Interviewer: How does a binder cover greasy side chains while satisfying the polar and charged groups between them? That is the problem at this site on the Bacteroidota nitroimidazole reductase NimA.

The target sequence: MTDLTSSEVLNILNDNYTGHLGFTVEGNPFVLPISYYYDKEEHAIISYSAEGHKIDAMRKNPSASLFIAEVQSVYNWQSVLVHGTFEELKGTDAKQRLHQFTEGIQSIIQNKEDRETEFISEFSSKGYSHGVPVVYRIKILKITGKRKET

The starting 73-residue minibinder: MTEAEWFAKRDRLFDMADGIVAEAIEKYDSVKDQKRYIQRALREAKKGIDDPDDRRYLDGLALVIYMEAQMSR

Backbone model:
């Protein structure tokens, strides 16, 4: 198991569009999946969410992490861990970043051969509510990466 | 097109995609049925949209809105 170079870390960030967001609620750790887009120019994670518990939590404590893993097997995998701070976007900036996020994810998906993914639950969550979209970034403070090859 | 018109159009596309996804989740419980509804509703909505970039963006908005709805739960 070895550390990834900066170039390898950035490649993993660029090639993926989902990860596991870490945040805290009253000192307790929580982890959820999110979709994201890596903004090279700002060196930041861009994401979109409806209002909800993770957004409320990050407004109170902006410390956040994002974990991305590419796992082929227990003997062959690579992962990236981002540490950063939540920043909620407003006005014109939020609209521009939502556009960037949406087109960025579309581009990544179009560049990959999109095969049927294994699933998750047969049932969707209930209680979808309309709301003002929350567009945010995670300003990156530190990135580390690891790899296993046998 | 002015910047204000560009943003107004993007806001309308967002509202349209959000409404389509919300209806799918309201009406159907299974991911399969929700995706099927979204695909049909997008095809219908795009009949009124001439700009191919706007059509592509509407598809992208529905995708990311639906992904977030599934991931935040």
């Amino acid at each position: 198991m070895t550390d990834l170079t900066s170039s390898e870390v950035l490649n993993i960030l660029n090639d993926n569009y989902t990860g596991h967001l870490g945040f805290t609620v009253e000192g307790n750790p929580f982890v959820l999946p999110i979709s994201y887009y890596y903004d090279k120019e700002e060196h930041a994670i861009i994401s979109y969410s409806a209002e909800g518990h993770k957004i409320d939590a990050m407004r109170k404590n902006p410390s956040a992490s994002l974990f991305i893993a590419e796992v082929q097997s227990v003997y062959n995998w690579q992962s990236v861990l981002v540490h950063g701070t939540f920043e909620e976007l407003k006005g014109t900036d939020a609209k521009q970043r939502l556009h960037q996020f949406t087109e960025g994810i579309q581009s990544i998906i179009q560049n990959k051969e999109d095969r049927e993914t294994e699933f998750i639950s047969e049932f969707s969550s209930k209680g979808y509510s309309h709301g003002v979209p929350v567009v945010y970034r995670i300003k990156i403070l530190k990135i580390t990466g690891k790899r296993k090859e046998t | 097109m002015t910047e204000a018109e560009w943003f107004a159009k993007r806001d309308r596309l967002f509202d349209m995609a959000d409404g389509i996804v919300a209806e799918a989740i309201e009406k159907y419980d299974s991911v399969k049925d929700q995706k099927r509804y979204i695909q049909r509703a997008l095809r219908e909505a795009k009949k009124g949209i001439d700009d191919p970039d706007d059509r592509r963006y509407l598809d992208g908005l529905a995708l990311v809105i639906y992904m977030e709805a599934q991931m935040s739960r």

Designer: Every structure and binding outcome here is computed, not measured.

Interviewer: Is predicted binding better after the binder mutations E to S at position 3 and R to K at position 56?

Designer: No, about unchanged, so neither stays. Position 3, in helix 1, loses only a glancing contact with target Q96. Position 56, in helix 3, keeps its backbone hydrogen bond to target Q106.

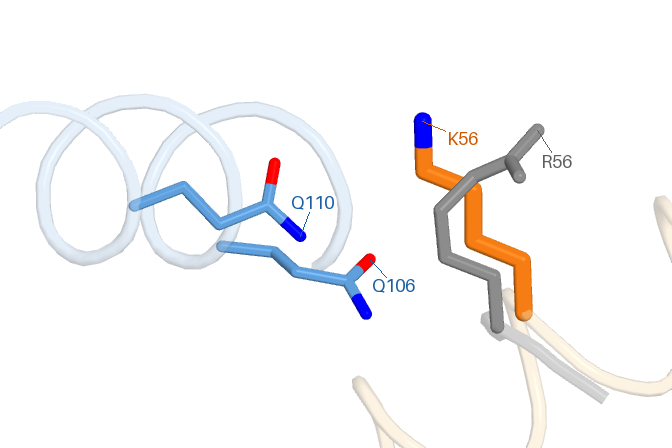
R to K at position 56, with the old side chain gray, the new orange, and target Q106 and Q110 blue. These views use one predicted model apiece and draw its polar contacts as dashes; a bond that most other predictions lack is treated as absent in the text.

Interviewer: How does the variant with F to Q at position 7 and Y to S at position 57 compare?

Designer: Its predicted affinity falls far short. Binder F7 rests against target T92, K95 and Q96, and binder Y57 against target H99 and T102. With both rings gone, the binder cannot be placed reliably.

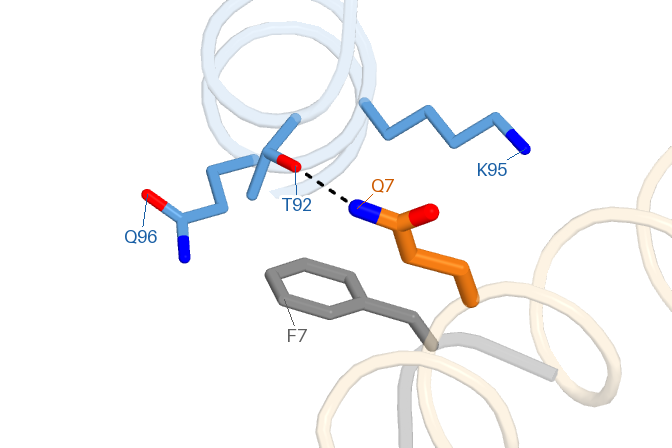
F to Q at position 7, beside target T92, K95 and Q96.

Interviewer: Are F to I at position 14 and R to T at position 56 harmful or helpful?

Designer: Very harmful, as modelled, leaving the docking uncertain. Binder F14 nestles against target Y48, L98 and P133. Isoleucine may fill that space poorly, though either branched replacement could also strain its helix.

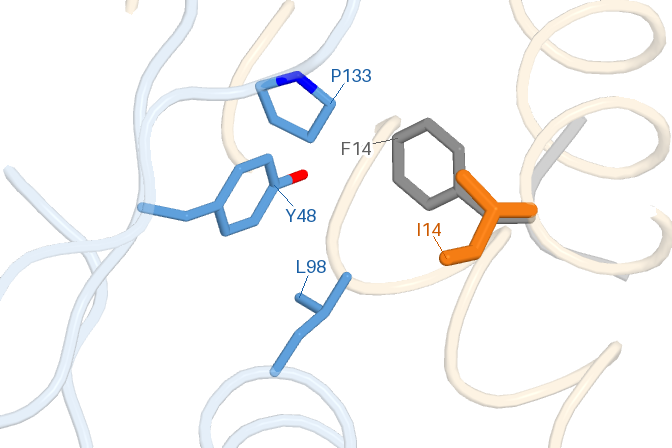
F to I at position 14, beside target Y48, L98 and P133.

Interviewer: Does A to K at position 69 strengthen or weaken binding?

Designer: It is predicted to weaken it greatly, with no dependable arrangement. Binder A69, in helix 3, lies against target Y128, probably leaving no room for a long, charged chain.

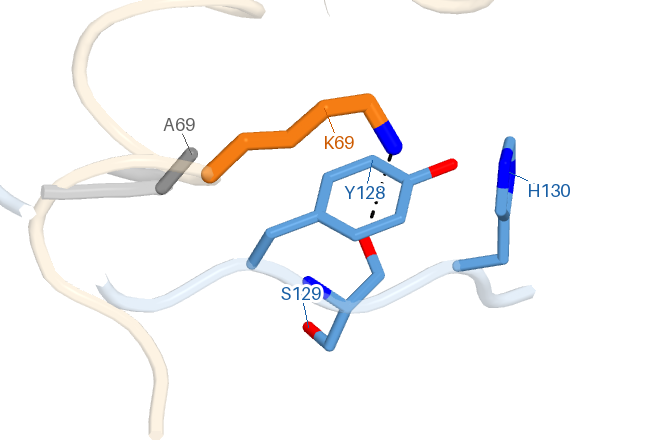
A to K at position 69, beside target Y128, S129 and H130.

Interviewer: Is the variant with Y to L at position 57 tighter or looser?

Designer: Far looser in the prediction, and its placement is unclear. Leucine is hydrophobic, but apparently cannot replace tyrosine's flat ring and hydroxyl beside target H99 and T102.

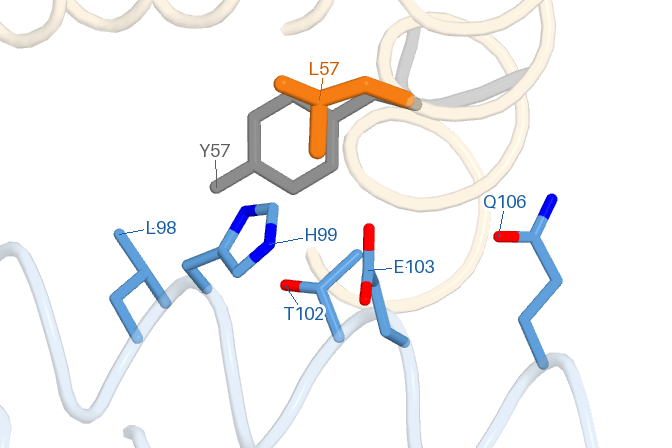
Y to L at position 57, beside target H99 and T102.

Interviewer: Is binding better after A to E at position 22 and M to W at position 71?

Designer: No, it is computed to be worse. Binder E22 keeps target Y128 but loses H130. Binder W71 retains target T18, P33 and I34 and adds a hydrogen bond to S35. Either larger side chain could be responsible.

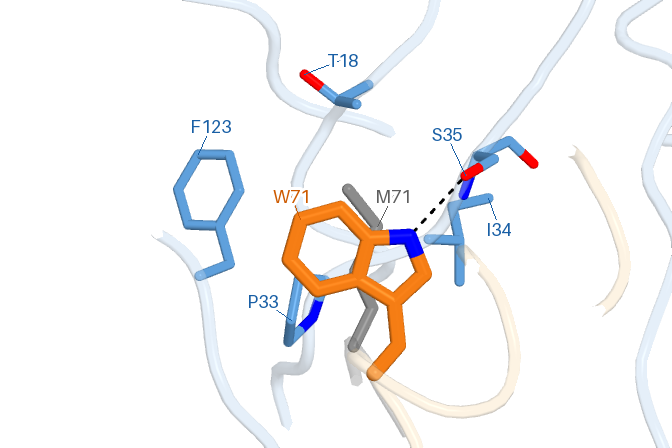
M to W at position 71, beside target T18, P33, I34 and S35.

Interviewer: How do F to Y at position 14 and R to Y at position 73 compare with the start?

Designer: Predicted affinity matches closely, so neither is kept. Binder Y14 preserves the ring's packing and hydrogen-bonds to target Y48, while the previously unengaged final position reaches target L32. Extra contacts need not bring gains.

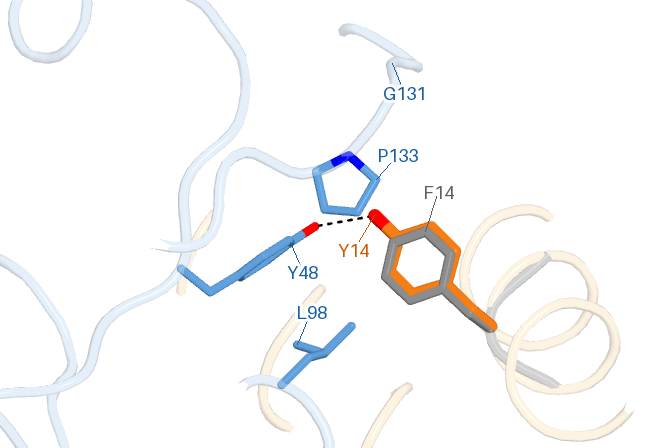
F to Y at position 14, beside target Y48, L98 and P133.

Interviewer: Does Y to W at position 57 harm or help?

Designer: It harms predicted binding severely. Tryptophan still meets target H99 and T102, but binder L61 loses target T102, perhaps displaced by the bulkier ring. Since leucine also fares badly, tyrosine's particular shape seems important.

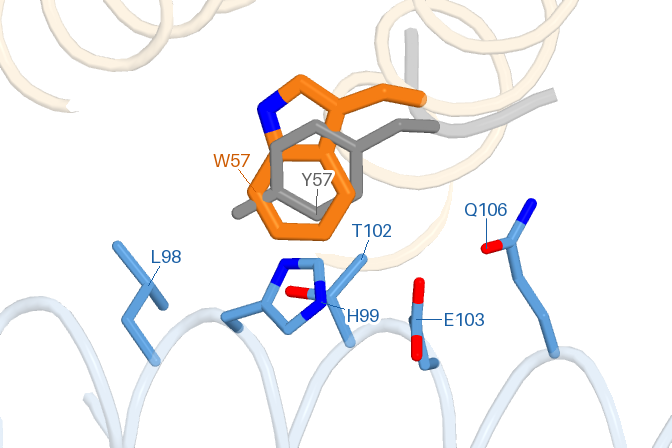
Y to W at position 57, beside target H99 and T102.

Interviewer: Is E to R at position 68 predicted to strengthen or weaken binding?

Designer: To weaken it. Binder E68, in helix 3, forms a salt bridge with target K54 and a hydrogen bond with S49. Arginine bonds to target Y48 and Y128 instead, but positive charge near that lysine is probably unfavorable.

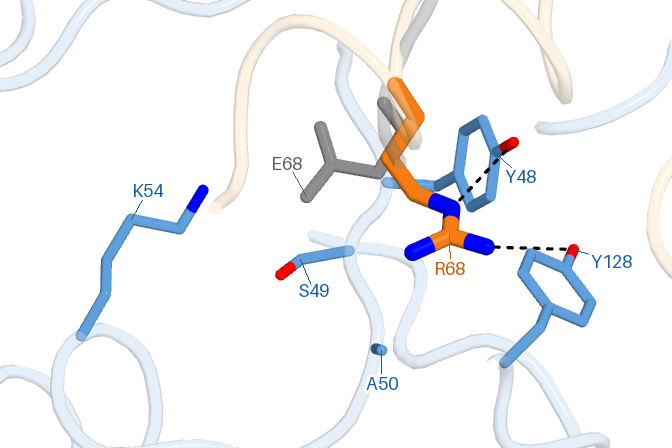
E to R at position 68, beside target Y48, K54 and Y128.

Interviewer: Tighter or looser with F to N at position 7 and M to Q at position 71?

Designer: Tighter, as predicted, making this the best design so far. Binder N7 gives up target Q96, stays against K95 and hydrogen-bonds to T92. Binder Q71 loses target T18, keeps P33 and I34, and bonds to the backbone and side chain of S35. Both amides find polar partners, so the credit cannot be divided.

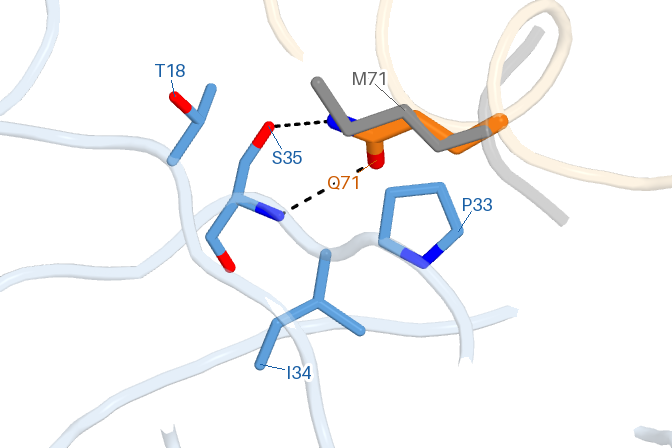
M to Q at position 71, beside target P33, I34 and S35.

Interviewer: Building on that, is binding better after E to D at position 68?

Designer: Better, yes, by the prediction, and it carries forward. Aspartate keeps the salt bridge to target K54 and the bond to the target's A50 backbone. The shorter chain may let the binder settle differently, since binder K35, R56 and S72 gain polar contacts with target E118, Q110 and K54, respectively.

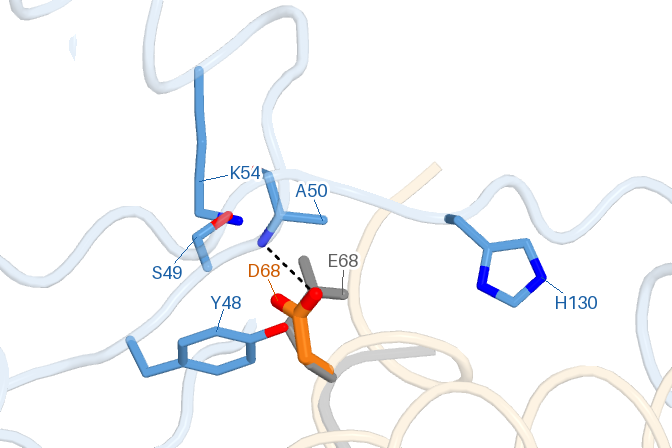
E to D at position 68, beside target A50 and K54.

Interviewer: How do D to F at position 18 and R to E at position 56 compare with the best design so far?

Designer: Expected affinity falls far short, and the binder sits differently. Position 18 loses its hydrogen bonds to target Y128 and H130. Position 56 leaves target E103, Q106 and Q110 for H99, possibly because its salt bridge to target E103 becomes a repulsion.

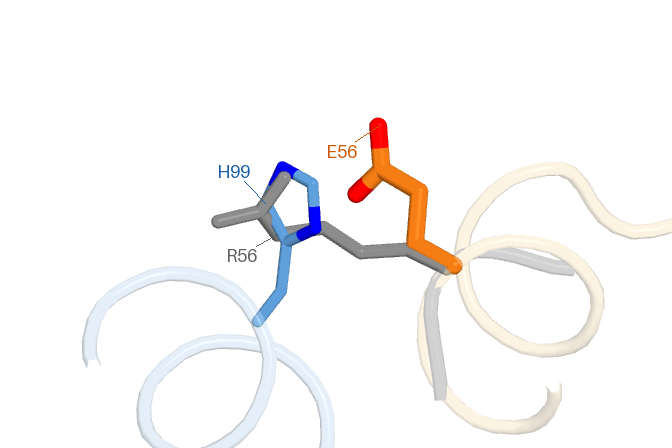
R to E at position 56 near target H99, with the old binder laid onto the new pose.

Interviewer: Are E to Y at position 3 and D to H at position 59 harmful or helpful?

Designer: Harmful, in the model. Binder Y3 still touches target T92, but binder positions 3 and 7 both lose their hydrogen bonds to it, a plausible cost. Position 59 only grazes target Q106 either way.

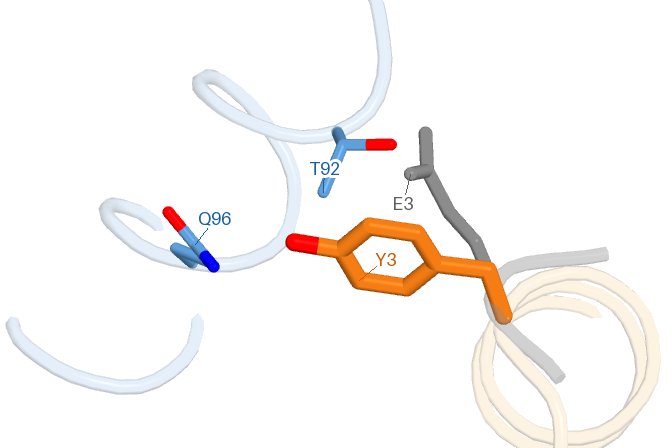
E to Y at position 3, beside target T92 and Q96.

Interviewer: Do D to K at position 29 and L to Q at position 61 strengthen or weaken binding?

Designer: They are predicted to weaken it sharply, with no convincing complex. The binder's loop residue D29 pairs with target K126, and its L61 covers target L98. Charge reversal, lost hydrophobic packing or both could explain it.

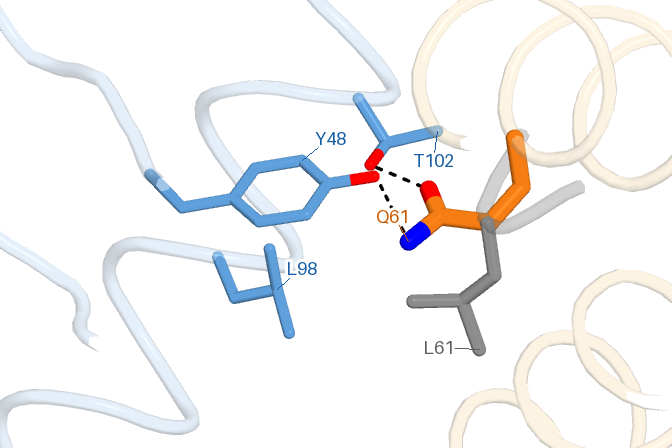
L to Q at position 61, beside target Y48, L98 and T102.

Interviewer: Is the variant with R to M at position 10 and G to N at position 19 tighter or looser?

Designer: Tighter, as computed, and both mutations stay. Binder R10 hardly reaches target H99, whereas methionine lies against target K95, perhaps along its hydrocarbon stem. Position 19 still only brushes target H130, though replacing glycine might steady helix 1.

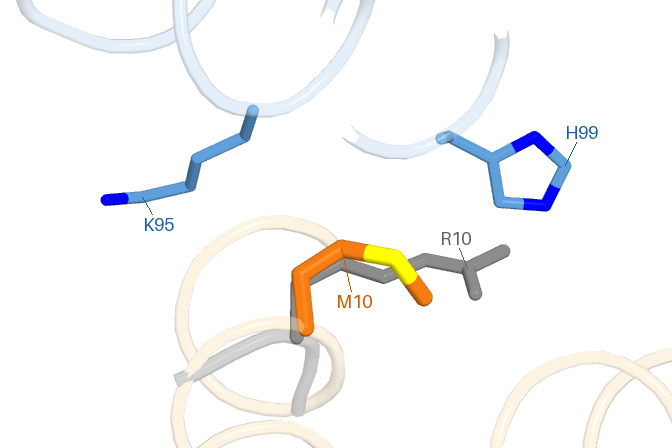
R to M at position 10, beside target K95 and H99.

Interviewer: Is binding better after D to E at position 59?

Designer: Predicted binding is about unchanged, so aspartate remains. Either acid merely skims target Q106, and shifts in contacts elsewhere bring no clear gain.

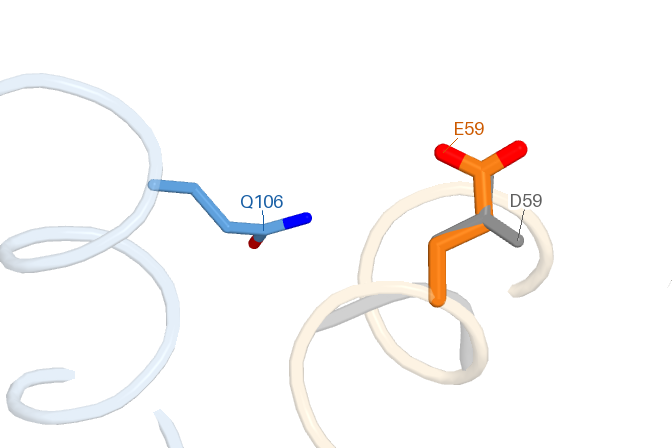
D to E at position 59, beside target Q106.

Interviewer: How do L to V at position 61 and R to N at position 73 compare?

Designer: They closely match the best design so far in predicted affinity and are not kept. Position 61 stays hydrophobic, trading target L98 for T102. Position 73 goes from no lasting contact to faint ones with target L32, H53 and K54.

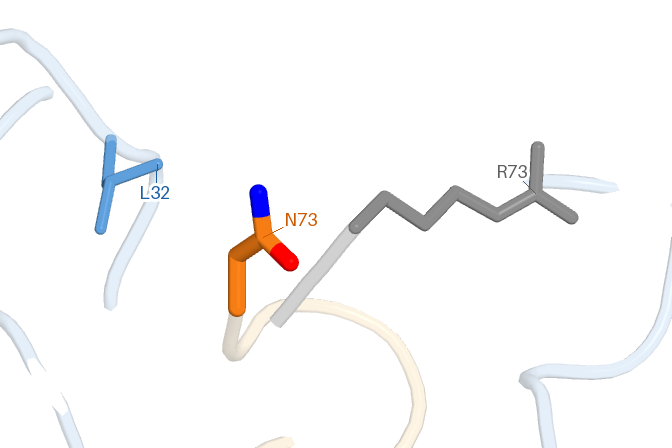
R to N at position 73 near target L32, with the old binder laid onto the new pose.

Interviewer: Which design is best overall?

Designer: The one carrying N7, M10, N19, D68 and Q71. Its interface is modelled confidently, and it is predicted to bind far better than the start.

Its sequence: MTEAEWNAKMDRLFDMADNIVAEAIEKYDSVKDQKRYIQRALREAKKGIDDPDDRRYLDGLALVIYMDAQQSR

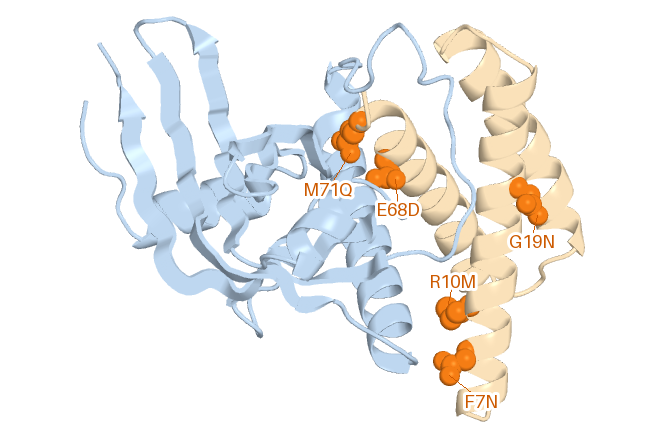
The final complex, with the target pale blue, the binder pale orange and the mutated side chains as orange spheres.

Interviewer: What does this target want from a binder?

Designer: The predictions favor a hydrophobic middle: an aromatic ring at binder position 14 against target Y48 and P133, tyrosine at binder 57 against target H99 and T102, and a nonpolar side chain at binder 61. Around it, they favor a short acid at binder 68 for target K54, and retaining binder D18 for target Y128 and H130. Amides at binder 7 and 71, facing target T92 and S35, are supported only as a pair, as are binder M10 and N19.

They disfavor lysine at the small binder position 69, arginine at 68, and leucine or tryptophan at 57. Reversing the charge at binder 29 or 56 also looks risky, though neither mutation appears alone.